# Mutating a minibinder against a DUF1871 family protein

Our target is a DUF1871 family protein from Alphaproteobacteria.

Target sequence: MTVNFRSVRAILWRDWDPIGCGVPEDEYDDYVPPVVAMLTQGKTRADVADYLRVTAAETIACPVSEEKLALVLDKLFALKGTNA

Starting binder: GRIIRALQEMRDRMLELARRELSEEDAREVAIGFQQRAARVLGARGWPSEDEELEAAAEELLEEGERTFREHPRVVERAGPRRVIRILAEALQ

Every structure and binding effect we discuss is computed, and none is measured.

## Candidate 1: I3H/I4H

We begin with I3H/I4H, and predicted affinity is lower. In the starting binder, our template, Ile3 rests against the target's Val23, Pro24 and Glu27, and Ile4 against its Glu27, Tyr28, Tyr31 and Ile60. With histidines here, no reliable complex emerges. Polar rings probably suit this largely hydrophobic patch poorly.

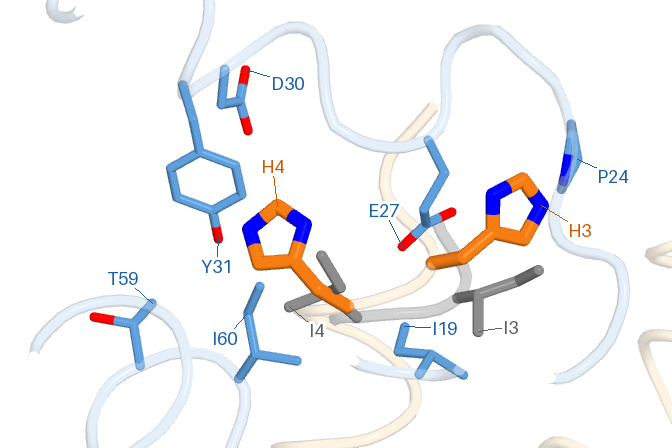
I3H/I4H near target Pro24, Glu27, Tyr31 and Ile60, with old side chains gray, new ones orange and target residues blue. These views use one predicted model apiece and draw its polar contacts as dashes; the description keeps to bonds found in a majority of the models.

## Candidate 2: I32M/A39G

I32M/A39G leaves predicted affinity about the same. Met32 settles against target Ala61, which Ile32 only grazes. Ala39 brushes target Ile19 and Cys21, and glycine brushes just Cys21. Binder Trp47 also gains packing against Cys21, yet these adjustments bring no net benefit, so we keep the template.

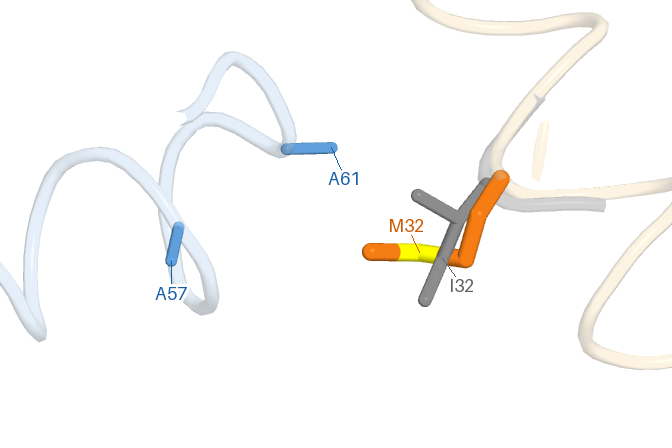
I32M beside target Ala57 and Ala61.

## Candidate 3: G1L/R2V

For G1L/R2V, the predicted effect is negative. Gly1 hydrogen-bonds through its backbone to target Glu27, which Arg2 touches lightly. After the mutations, the binder's placement becomes uncertain. Greasy side chains may be unwelcome at this acidic edge.

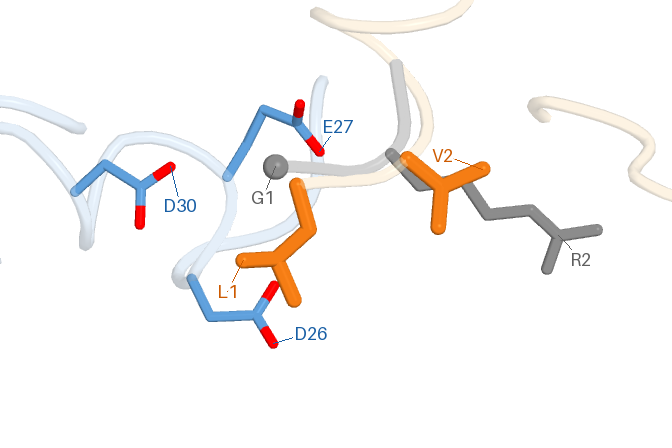
G1L/R2V near target Asp26, Glu27 and Asp30.

## Candidate 4: R11I/G43V

Predicted affinity falls with R11I/G43V. Arg11 only skims the target's Glu58 and Thr59, and Gly43 its Cys21, yet the candidate has no dependable binding mode. Such faint contacts explain little, although valine might crowd Cys21.

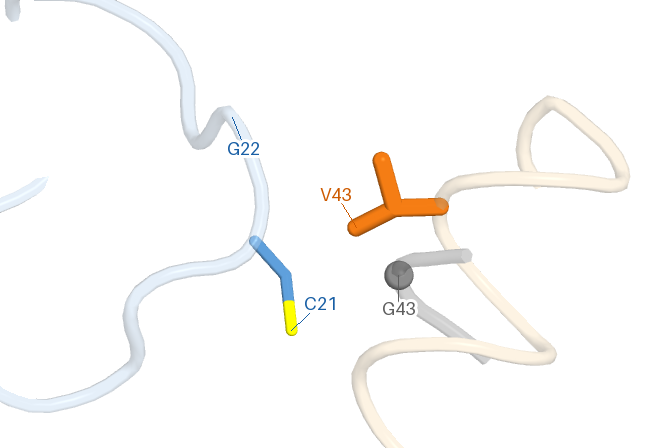
G43V next to target Cys21 and Gly22.

## Candidate 5: A57V/A79M

With A57V/A79M, the predicted effect is neutral. These binder positions, in helices 3 and 4, make no lasting contact with the target before or after, which probably explains the tolerance. The template stands.

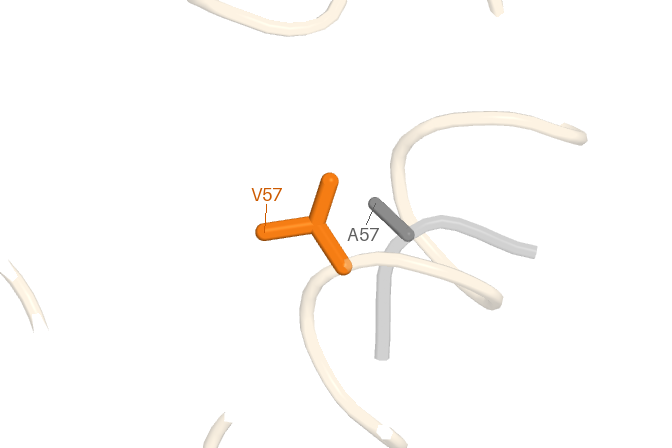
A57V, with no target residue close enough to draw.

## Candidate 6: G1D/R11Q

G1D/R11Q gives lower predicted affinity. We can no longer place the binder with confidence, so Gly1's hydrogen bonding to target Glu27 has no clear counterpart. Aspartate may be repelled by that glutamate, while glutamine removes a positive charge near target Glu58. Either could contribute.

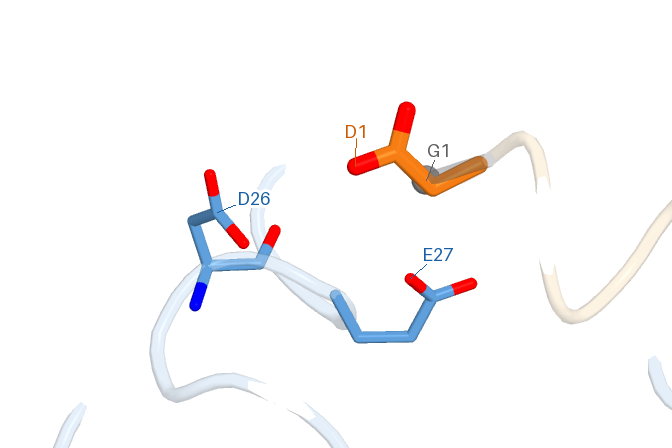
G1D near target Asp26 and Glu27.

## Candidate 7: R2K/A39D

The predicted effect of R2K/A39D is negative. Arg2 lies at the fringe of target Glu27, and Ala39 at the fringe of target Ile19 and Cys21; the candidate finds no convincing fit. Since lysine preserves the charge, the likelier culprit is a carboxylate among nonpolar groups at position 39.

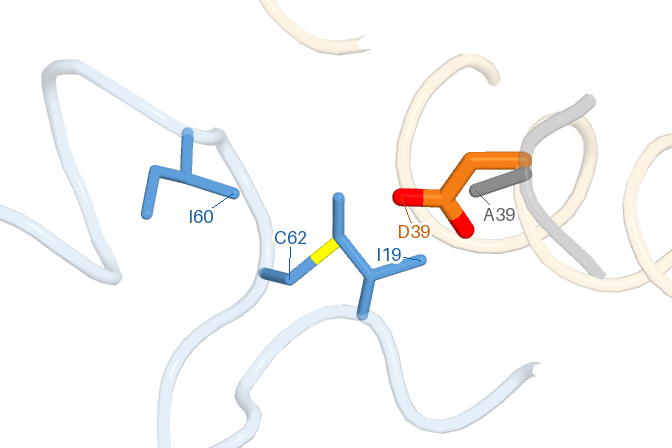
A39D facing target Ile19, Ile60 and Cys62.

## Candidate 8: G1H/I4Y

Next comes G1H/I4Y, where predicted affinity drops. Both original residues hydrogen-bond to target Glu27 through their backbones, and Ile4 also nestles against the target's Tyr28, Tyr31 and Ile60. With the rings in place, the docking is unresolved. Perhaps the helix tip fits too closely to accept them.

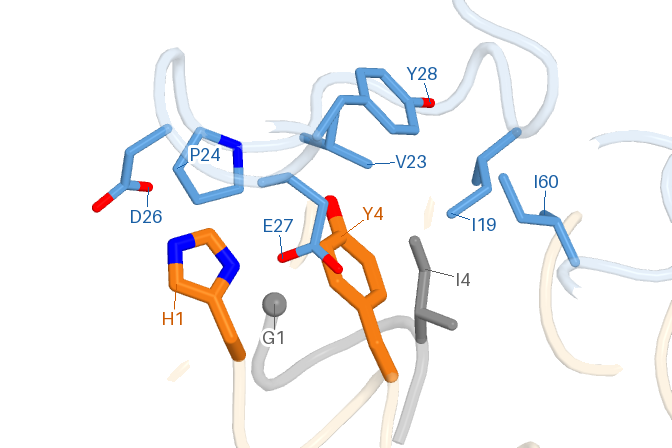
G1H/I4Y laid onto the template's pose, near target Ile19, Glu27, Tyr28 and Ile60.

## Candidate 9: I3L/A39L

I3L/A39L has a negative predicted effect. Ile3's packing on target Val23 and Pro24, and Ala39's light touch on target Ile19 and Cys21, give way to an uncertain arrangement. Both positions stay hydrophobic, so shape may be the issue, though we cannot tell at which one.

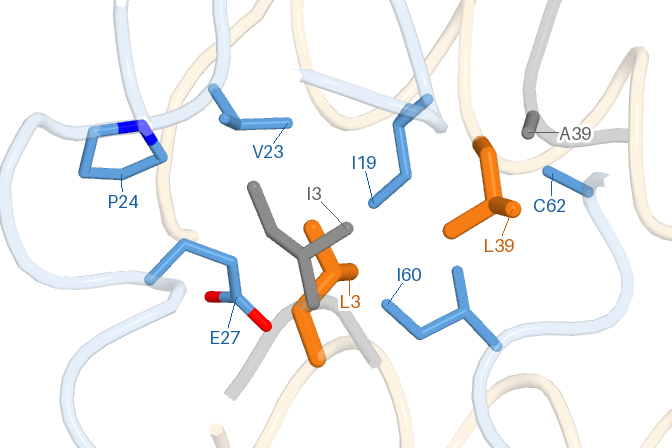
I3L/A39L among target Ile19, Val23, Pro24, Ile60 and Cys62.

## Candidate 10: E16R/E90R

With E16R/E90R, predicted affinity is higher. Neither position holds a steady contact with the target, as glutamate or as arginine. Elsewhere, binder Trp47 gains packing on target Cys21, while binder Gln35 and Gln36 lose theirs on target Ala61. These shifts do not clearly explain the gain. Two charge reversals make the binder more positive, which may suit this acidic site at long range. This candidate becomes our template.

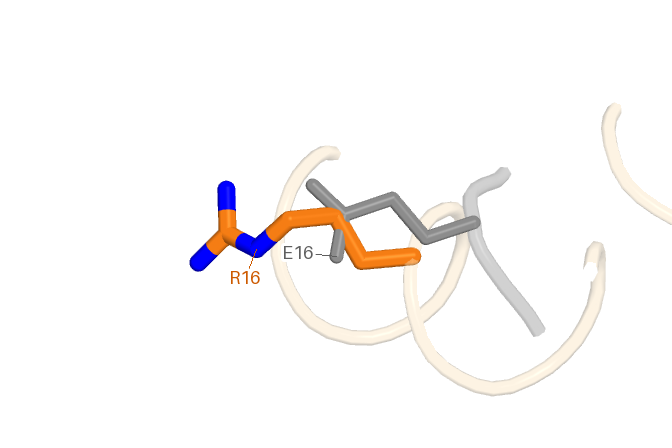
E16R, with no target residue near enough to show.

## Candidate 11: R2E/R40V

R2E/R40V lowers predicted affinity. In the current template, Arg2's backbone hydrogen-bonds to target Glu27, whereas Glu2 merely grazes it. Position 40 stays in marginal contact with target Cys21 either way. The lost bond may matter, as may the loss of positive charge.

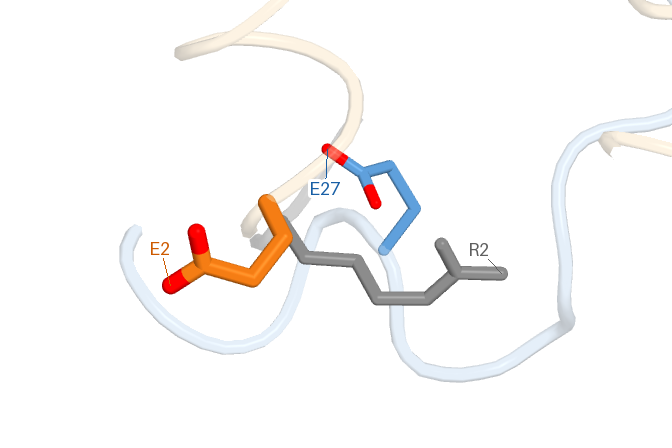
R2E beside target Glu27.

## Candidate 12: Q8I/W47M

For Q8I/W47M, predicted affinity is far lower. Gln8 hydrogen-bonds to the backbone of target Thr59. Trp47, in a binder loop, does likewise with target Cys21 and leans on Cys21 and Val23. The candidate yields no trustworthy complex. Neither new side chain can donate a hydrogen bond, which plausibly accounts for the large loss, but we cannot divide it between them.

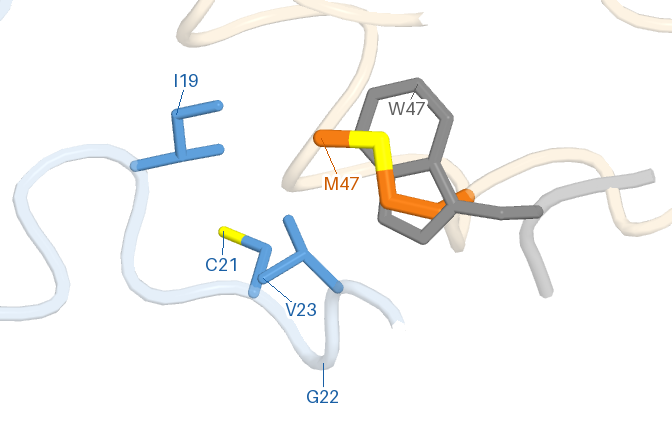
W47M near target Ile19, Cys21, Gly22 and Val23.

## Candidate 13: G1S/D12E

The predicted effect is positive for G1S/D12E. Ser1 keeps glycine's backbone hydrogen bonding to target Glu27, and position 12 has no stable target contact before or after. The contacts therefore leave the gain unexplained, although a small hydroxyl group seems compatible with this acidic edge. We carry both mutations forward.

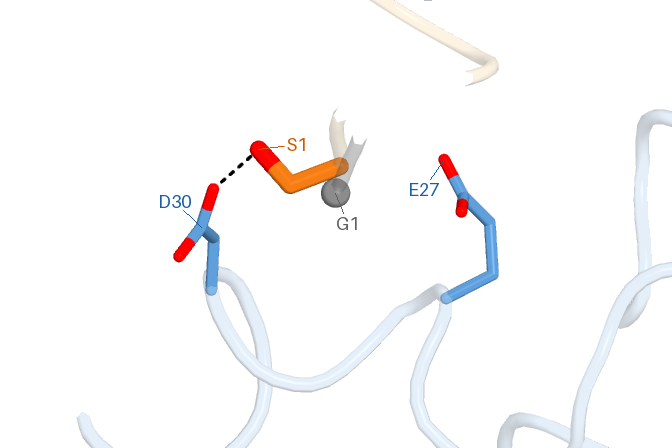
G1S near target Glu27 and Asp30.

## Candidate 14: L7M/A39Y

L7M/A39Y raises predicted affinity. Met7 gives up Leu7's packing on target Ile19. Tyr39, however, reaches well beyond alanine, lying against the target's Ile19, Ile60 and Cys62 and hydrogen-bonding to the Ile60 backbone. Binder Arg11 trades packing on target Ala61 for a hydrogen bond to the backbone of target Glu58, and binder Gln35 regains packing on Ala61.

Tyrosine is the likely contributor, although it is never tested alone. It offers a broad ring and a hydrogen-bond donor together, which glycine, aspartate and leucine do not. This pair joins the template.

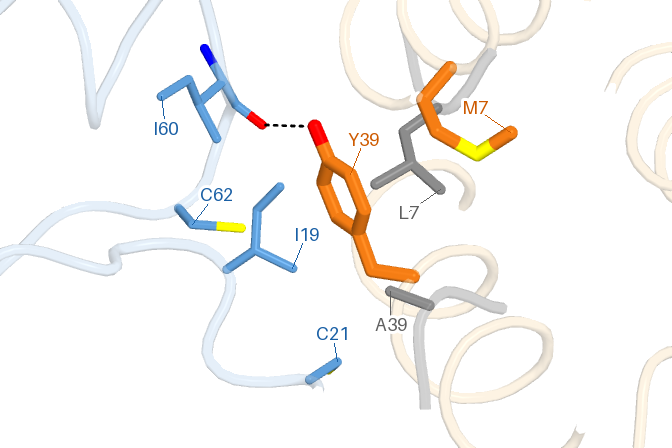
L7M/A39Y around target Ile19, Cys21, Ile60 and Cys62.

## Candidate 15: S1G/E64L

Predicted affinity is essentially unchanged by S1G/E64L. In this template, Ser1 also touches and hydrogen-bonds to target Asp30. Glycine loses those interactions but keeps its own backbone bonded to target Glu27, while position 64 has no steady contact either way. The backbone thus seems to matter more than the hydroxyl, which cautions us against crediting serine alone for the earlier gain. We retain the template.

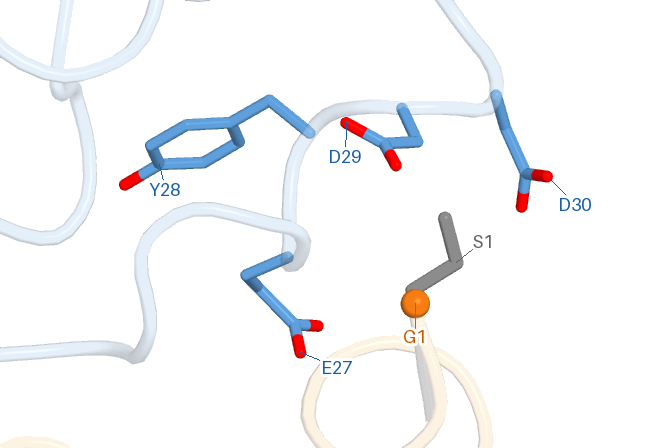
S1G beside target Glu27, Tyr28, Asp29 and Asp30.

## Candidate 16: I3R/Q36R

I3R/Q36R has a strongly negative predicted effect. Ile3 covers target Val23 and Pro24, and Gln36 hydrogen-bonds to the backbone of target Ala61; with arginines, no credible pose remains. Positive charge apparently cannot substitute for a close fit, even against an acidic site.

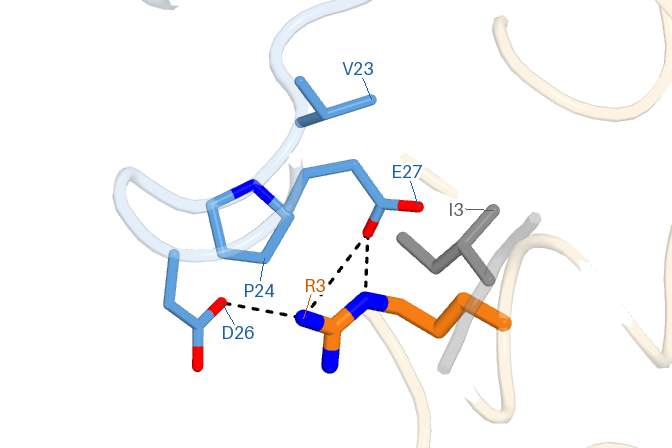
I3R near target Val23, Pro24, Asp26 and Glu27.

## What the predictions favor

Our best design is candidate 14, carrying G1S/L7M/D12E/E16R/A39Y/E90R. Its modelled interface is confident, and its predicted affinity is far higher than at the start.

Final binder: SRIIRAMQEMRERMLRLARRELSEEDAREVAIGFQQRAYRVLGARGWPSEDEELEAAAEELLEEGERTFREHPRVVERAGPRRVIRILARALQ

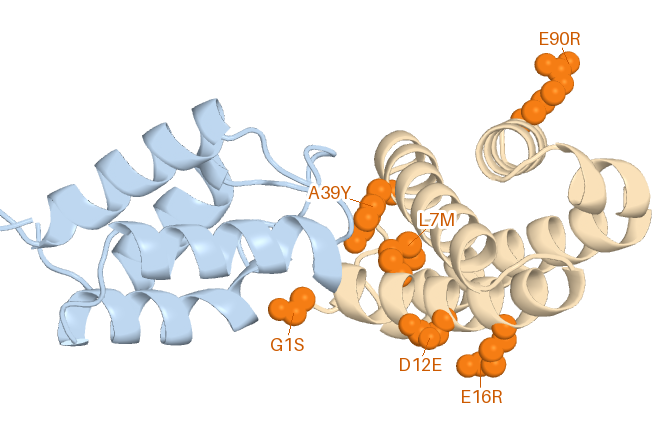
The final complex, with the target pale blue, the binder pale orange and side chains that differ from the start as orange spheres.

At the tip of the binder's first helix, the predictions favor serine or glycine at position 1 and isoleucines at positions 3 and 4. All hydrogen-bond through their backbones to target Glu27. Ile3 covers the target's Val23 and Pro24, and Ile4 its Ile19, Tyr28, Tyr31 and Ile60. Binder Arg5 adds a salt bridge to target Asp30.

Farther along, they favor hydrogen-bond donors facing the target's backbone: binder Gln8, Arg11, Gln35 and Gln36 meet target Thr59, Glu58, Ile60 and Ala61, respectively. Aromatic side chains that both pack and hydrogen-bond complete the interface, with binder Tyr39 at target Ile19, Ile60 and Cys62, and binder Trp47 at target Cys21 and Val23. Extra positive charge outside the contact surface may also help.

Because every mutation comes in a pair, the warnings are provisional. The predictions argue against bulk at position 1, acidic residues at positions 1, 2 and 39, replacing either isoleucine at the helix tip, and giving up the hydrogen-bonding side chains of Gln8, Gln36 and Trp47.